Design review of a minibinder against an EfeO-type cupredoxin-like protein

The target was an EfeO-type cupredoxin-like domain-containing protein from Chloroflexota, possibly a single domain of it: MLKKSIFLLILVFLSACQSGGPSTKLTVELSDFAITPNQLSVPAGAEIQIKVVNNGTVEHNFYIMQYGVDVGDMFDEEDIANAYWEVDAQPDESVELSFTAPDQPGTYQIVCGMPGHLQAGMVGTLEVVK

The starting design was an 82-residue minibinder: SFYRRMRRFFQRLIRRFQEERAQGRRSAAELRQQAREDMREFMREQLLRGNGRESEREQRMMRSQMLSYQLAFEAMYARLAQ

Computed backbone of the complex, before any changes:
């Protein structure tokens, strides 16, 4: 009984560690095949410090699309041209960078642009808040 | 280029897989096996396209990208099986 209760508390703590509020400091894990967390929030126009960690076995990247862009079900060459910001990460690579958050408040798409990775579930959102 | 051809191939492969699943004439397992064969054939055709002129580094890069395709397809398949 006590062992089951400890397990449940651990699961609750893991869930409670996810943040939904705006931050200027982000950590993102890329895996085969997920972006974690897949819902991020930043203040509009702020300088963002981001750490991108690829714990997968293949290359991943992290695209933030321009405002109003809908990638749909296929990432293609047109989507590359419509990216706001992107970074690539090789297997086991950790990259620390900064970028300026968009000025326009709203929801921006996040995707991995490697062939097939969007379809495998590598999608998310960036909320830009005023 | 290889990336553009690979992207178009994968788009067609996913579209065909989804359409044939919707028709219900073939099992998901049969369609998965067909997709695996199509991916192997695509890779063979890309290597023959260079007629052996690609460097070992280029060939490793192409195989690495195809492995990414294969893993992503299997992940997509697993999600649909739920």
């Amino acid at each position: 009984m006590l062992k089951k209760s400890i397990f449940l508390l651990i699961l609750v703590f893991l869930s409670a560690c996810q943040s939904g509020g705006p931050s200027t400091k982000l950590t993102v894990e890329l895996s085969d095949f997920a972006i974690t967390p897949n819902q991020l929030s930043v203040p509009a126009g702020a300088e963002i410090q981001i750490k991108v960690v690829n714990n997968g076995t293949v290359e991943h990247n992290f695209y933030i699309m321009q405002y109003g862009v809908d990638v749909g079900d296929m990432f293609d060459e047109e989507d590359i041209a419509n990216a706001y910001w992107e970074v690539d990460a090789q297997p086991d690579e950790s990259v620390e960078l900064s970028f300026t958050a968009p000025d326009q408040p709203g929801t921006y798409q996040i995707v991995c642009g490697m062939p097939g990775h969007l379809q495998a579930g590598m999608v998310g959102t960036l909320e830009v808040v005023k | 280029s290889f990336y553009r051809r690979m992207r178009r191939f994968f788009q067609r492969l996913i579209r065909r897989f989804q359409e044939e699943r919707a028709q219900g004439r073939r099992s998901a397992a049969e369609l998965r096996q067909q997709a695996r064969e199509d991916m192997r054939e695509f890779m063979r055709e890309q290597l023959l396209r260079g007629n052996g002129r690609e460097s070992e580094r280029e060939q490793r890069m192409m195989r690495s990208q195809m492995l990414s395709y294969q893993l992503a397809f299997e992940a997509m398949y697993a999600r649909l099986a739920q």

The site lay mostly on target loops, including F33, V58, M74 to D76 and G113 to G116, with helical E77, H117, Q119 and A120 alongside. On binder helix 1, R4 formed a salt bridge with target E77, R7 hydrogen-bonded to the target backbone, and F10, Q11 and I14 lay across target G116, M74 and Q119. Binder helix 3, from S68 to R79, covered target F33, V58 and much of P115 to A120.

All structures and binding effects here came from computational prediction, not measurement. Each variant carried mutations to the baseline, the best binder up to that point.

R79W, on helix 3, made predicted binding much weaker. The arginine had rested against target A120, while the variant had no reliable pose. A rigid indole may have fitted poorly where a flexible, charged chain had lain.

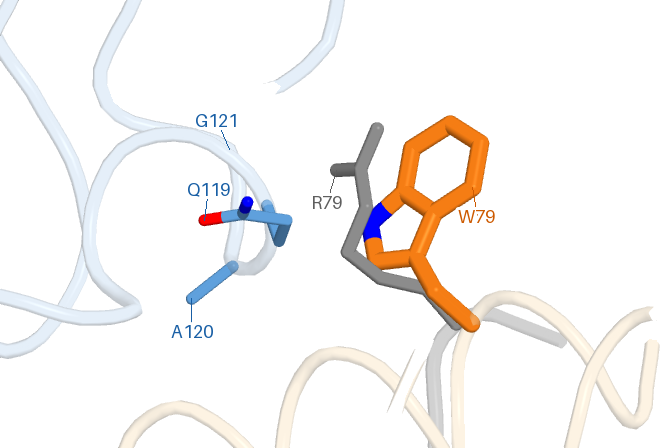
R79W overlaid on the baseline pose near target Q119, A120 and G121, with the old side chain gray, the new one orange and target residues blue. Each close-up shows one of several predicted models, with close polar atoms joined by dashes; the text follows the consensus of the predictions, so the two can differ.

With M6D, R7I, F10M and A75D, predicted affinity fell sharply and no dependable pose emerged. Binder M6 had no steady contact, but R7 had bonded to the backbone of target F75 and G113, which isoleucine's side chain cannot do. Binder F10 had covered target G116, and A75D put charge where alanine had met target F33. No single cause was isolated.

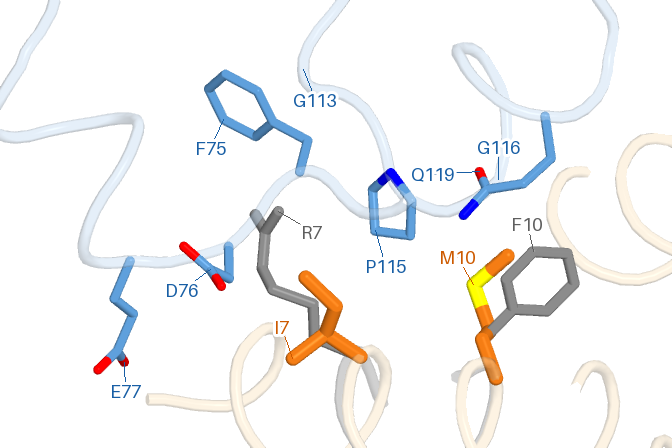
R7I and F10M overlaid on the baseline pose near target F75, G113 and G116.

Q65F with A72E also gave far weaker predicted binding and an uncertain pose. Binder Q65 had only grazed the target, whereas A72 sat against target F33 and G116, perhaps too tight and nonpolar a spot for glutamate.

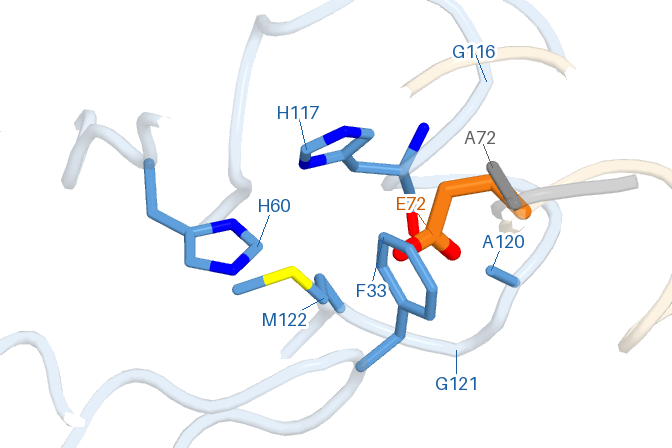
A72E overlaid on the baseline pose near target F33, G116 and H117.

R4A, M6V, Q18L and M76I left predicted affinity about the same. The salt bridge to target E77 disappeared, binder positions 6 and 18 stayed out of steady contact, and I76 added target A120 to its Q119 contact. Either the bridge mattered little or the changes offset each other. None was kept.

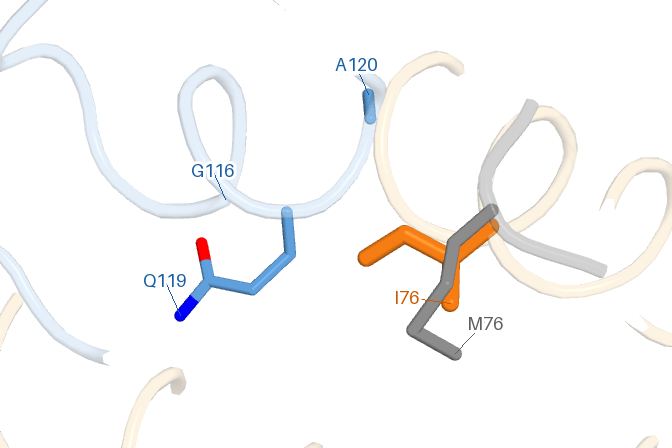
M76I beside target G116, Q119 and A120.

Predicted binding was much weaker with Q11L, Y69V, A72Y and M76H, and the binder could not be placed reliably. The original residues had touched target M74, P115, F33 with G116, and Q119, respectively. Crowding by tyrosine at binder position 72 was one plausible cause.

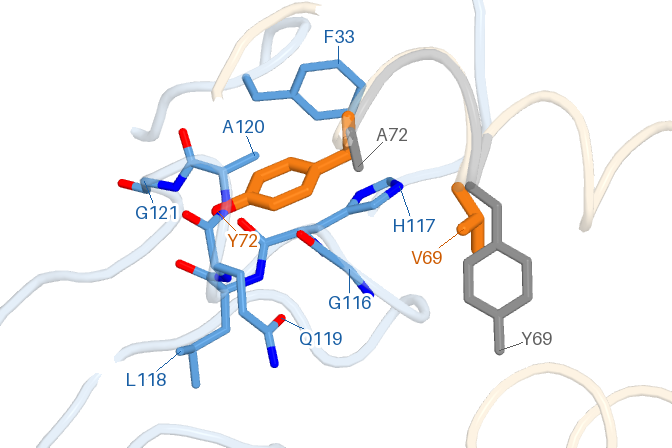
A72Y and Y69V overlaid on the baseline pose near target F33, G116 and H117.

Y69F raised predicted affinity greatly and became the baseline. The ring stayed on target P115 and now reached G116, while binder A72 gained contact with target H117. Aromatic rings stack well on proline, and removing the hydroxyl probably let this one settle without burying a polar group.

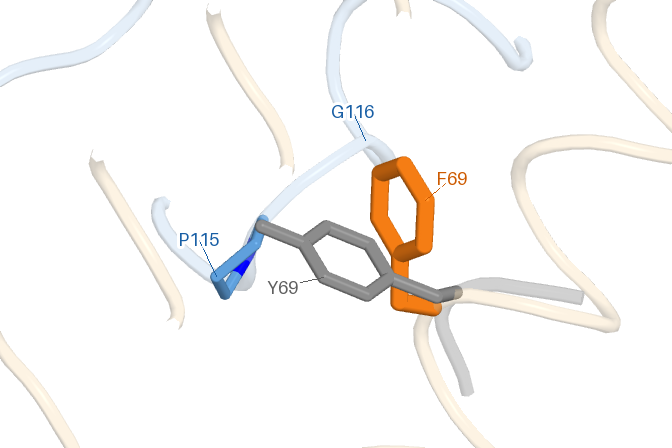
Y69F beside target P115 and G116.

F10Q with L71G weakened predicted binding substantially. Binder position 10, now on target P115, kept that contact but became polar, and glycine scarcely reached target F33, where leucine had packed. Lost nonpolar surface and glycine's poor helix propensity could both have contributed.

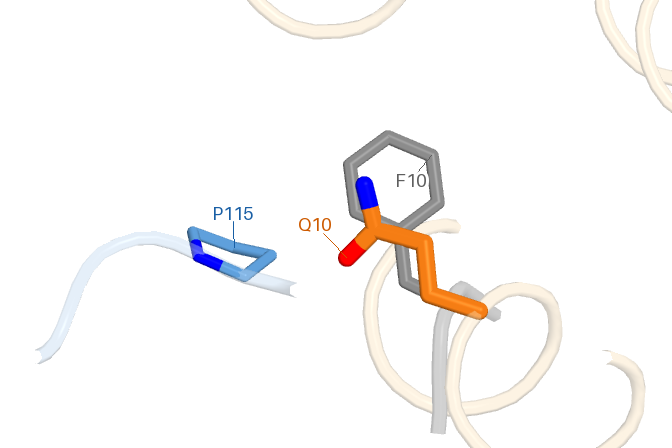
F10Q beside target P115.

R7L, S68F, F69I and A72G produced far lower predicted affinity in a shifted pose. Binder L7 exchanged a salt bridge with target E77 for packing on F75, I80 and P115. Binder F68 reached target F33 but lost serine's hydrogen bond to H117, I69 lost target G116, and G72 made little contact. Although binder Y3 gained target G113 and M114, contacts with target Q119 and A120 were lost, so the cost could not be assigned to one mutation.

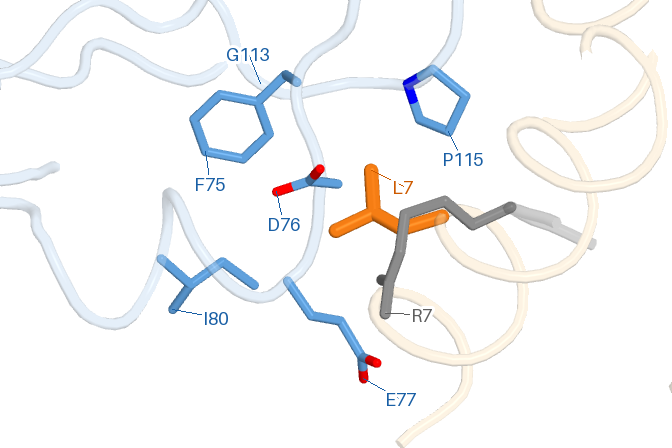
R7L beside target F75, E77, I80 and P115.

Q11N and Q18L strengthened predicted binding, and both were carried forward. Asparagine preserved glutamine's packing on target M74 and its bond to the F75 backbone, and binder R7 gained target P115. Binder L18 lost a glancing contact with target D73. The shorter amide may have drawn helix 1 closer, but Q11N was never tested alone.

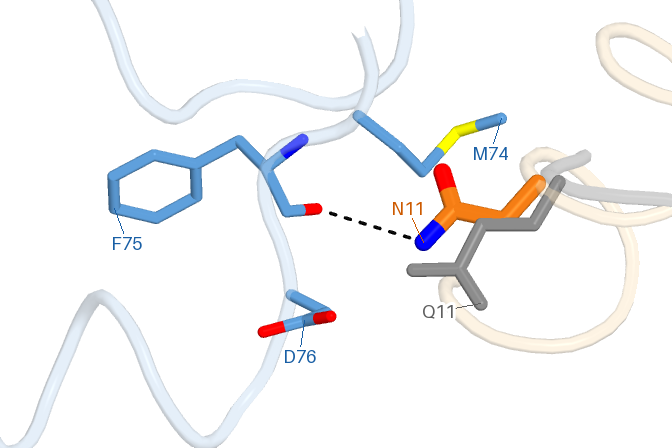
Q11N beside target M74, F75 and D76.

Combining I14E with S68A lowered predicted affinity steeply and left no trustworthy pose. Isoleucine had packed on target M74 and Q119, and serine had touched target V58 and bonded to H117, so both helices were disturbed.

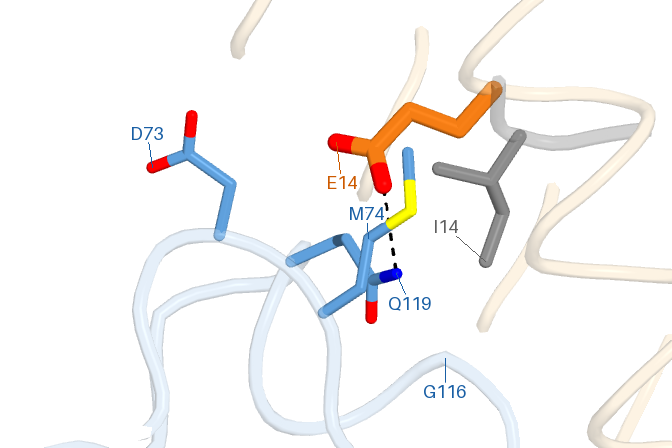
I14E beside target D73, M74, G116 and Q119.

I14E alone made predicted binding weaker, though less severely. Glutamate kept target Q119 but lost M74, suggesting that the methionine needed a nonpolar partner. Binder Y3 and M6 gained contacts, while F10 and R15 lost packing and N11 lost its backbone bond. The milder result implied that S68A had added to the preceding loss.

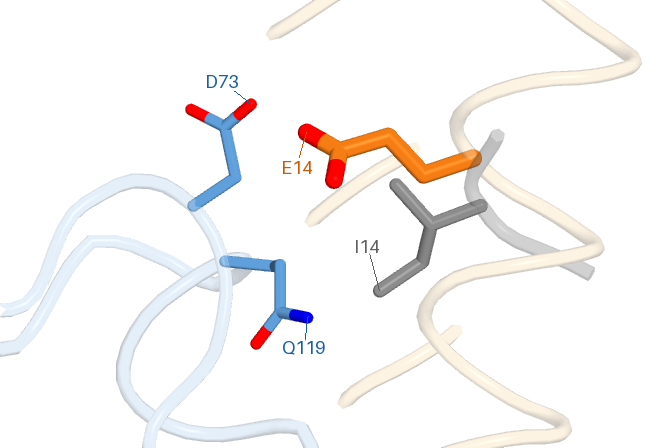
I14E near target D73 and Q119, with the old binder overlaid on the new pose.

Y3A, R7L, F69W and M76V gave higher predicted affinity and together formed the next baseline. Binder position 3 had no steady contact before or after. Binder L7 gave up arginine's backbone bonds and packed on target F75 to E77, I80 and P115. Binder W69 covered target M114 and P115 instead of P115 and G116, and V76 moved from target Q119 to F33, G116 and H117. The pose shifted, bringing binder R8 to target E77 and I14 to P115 and G116, while binder S68 left target V58 and H117. Broader nonpolar packing may explain the gain, but R7L had also appeared in a losing combination, so credit belonged to the set.

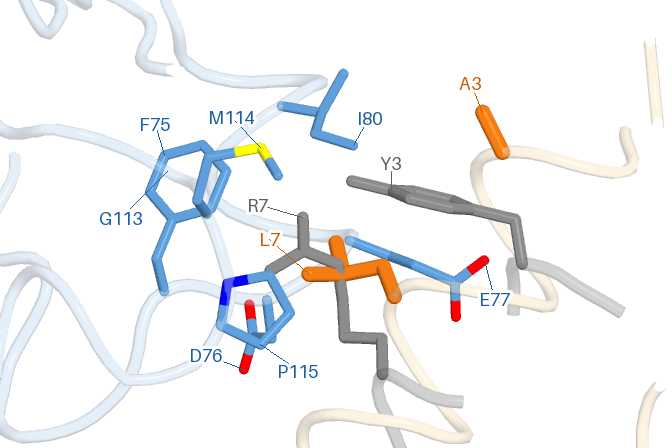
R7L and Y3A, shown with target F75, I80, M114 and P115.

Predicted binding dropped heavily with R8Y, F10A, R15L and A72M. Binder Y8 lost the salt bridge to target E77, A10 offered target P115 less surface, and L15 stayed on target M74. Binder M72 added target P115 and H117 to its V58 contact, but binder L7, S68 and V76 each lost an interaction. The methionine may have displaced its neighbors.

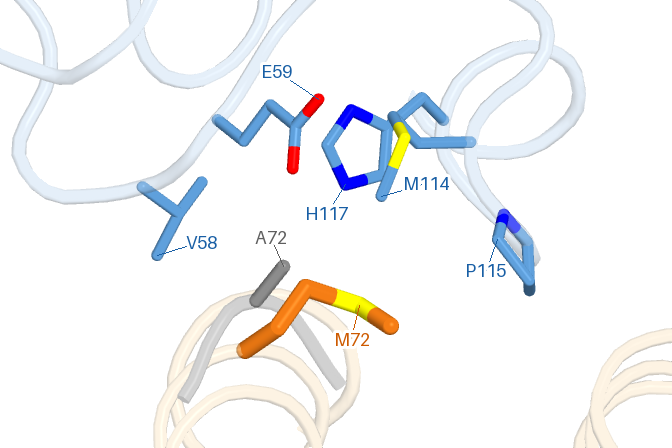
A72M beside target V58, P115 and H117.

R8Y, F10R, R15I and R79V resulted in much lower predicted affinity, with no settled pose. The original residues had met target E77, P115, M74 and F33, respectively. As in the preceding variant, both the salt bridge and the ring at binder position 10 were removed, and their effects could not be separated.

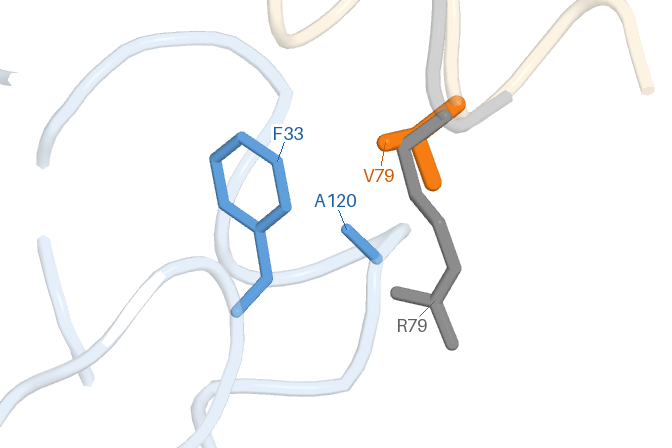
R79V overlaid on the baseline pose near target F33 and A120.

S68A with A72G made little difference to predicted binding and was not kept. Binder position 68 lost its hydrogen bond, by now to target E59, and G72 only brushed target V58 and H117. Serine apparently mattered less in this pose than when it had bonded to target H117.

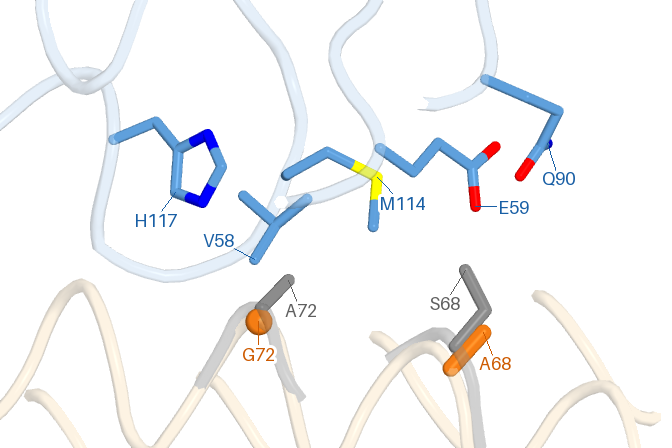
A72G and S68A near target V58, E59 and H117.

With N11Y, R15F, S68Y and A75L, predicted binding was far weaker and the pose was unresolved. Binder N11 and R15 had shared target M74, S68 had bonded to target E59, and A75 had skimmed target F33 and V58. The bulkier groups may not have fitted, and asparagine's amide was no longer there to bond to the target F75 backbone.

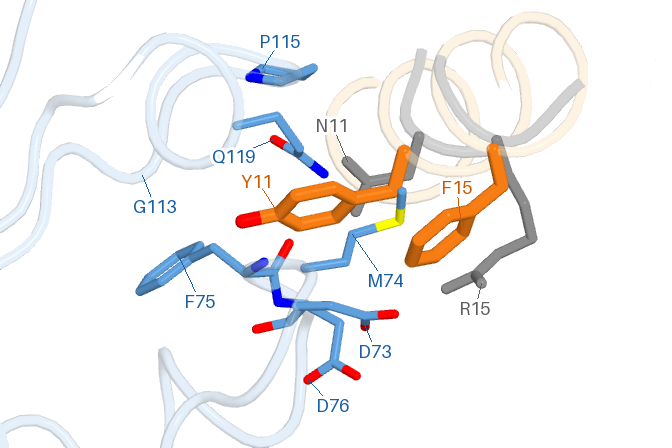
N11Y and R15F overlaid on the baseline pose near target M74, F75 and D76.

The best design carried Y3A, R7L, Q11N, Q18L, Y69W and M76V, with a confidently modelled interface and much stronger predicted binding than the start: SFARRMLRFFNRLIRRFLEERAQGRRSAAELRQQAREDMREFMREQLLRGNGRESEREQRMMRSQMLSWQLAFEAVYARLAQ

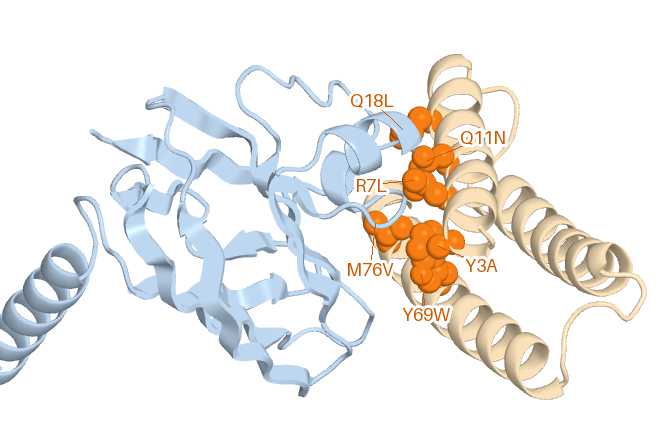
The final complex, with the target pale blue, the binder pale orange and side chains differing from the start as orange spheres.

Overall, the predictions favored nonpolar coverage of the target's M114 to G116 loop and neighboring M74. The clearest single-mutation evidence supported phenylalanine over tyrosine at binder position 69, isoleucine over glutamate at 14, and, in the starting pose, arginine over tryptophan at 79. Combined mutations supported W69 and L7 around target P115 and V76 against target F33. They also suggested keeping binder F10 on target P115, a short amide at 11 for the target F75 backbone, and R8 opposite target E77.

The predictions favored small residues at binder positions 68 and 72, since every variant that enlarged either lost heavily, although always alongside other mutations. Bulk there and charge against the target's nonpolar patches appeared best avoided. The value of a contact seemed to depend on the pose, and new contacts did not by themselves mean higher predicted affinity.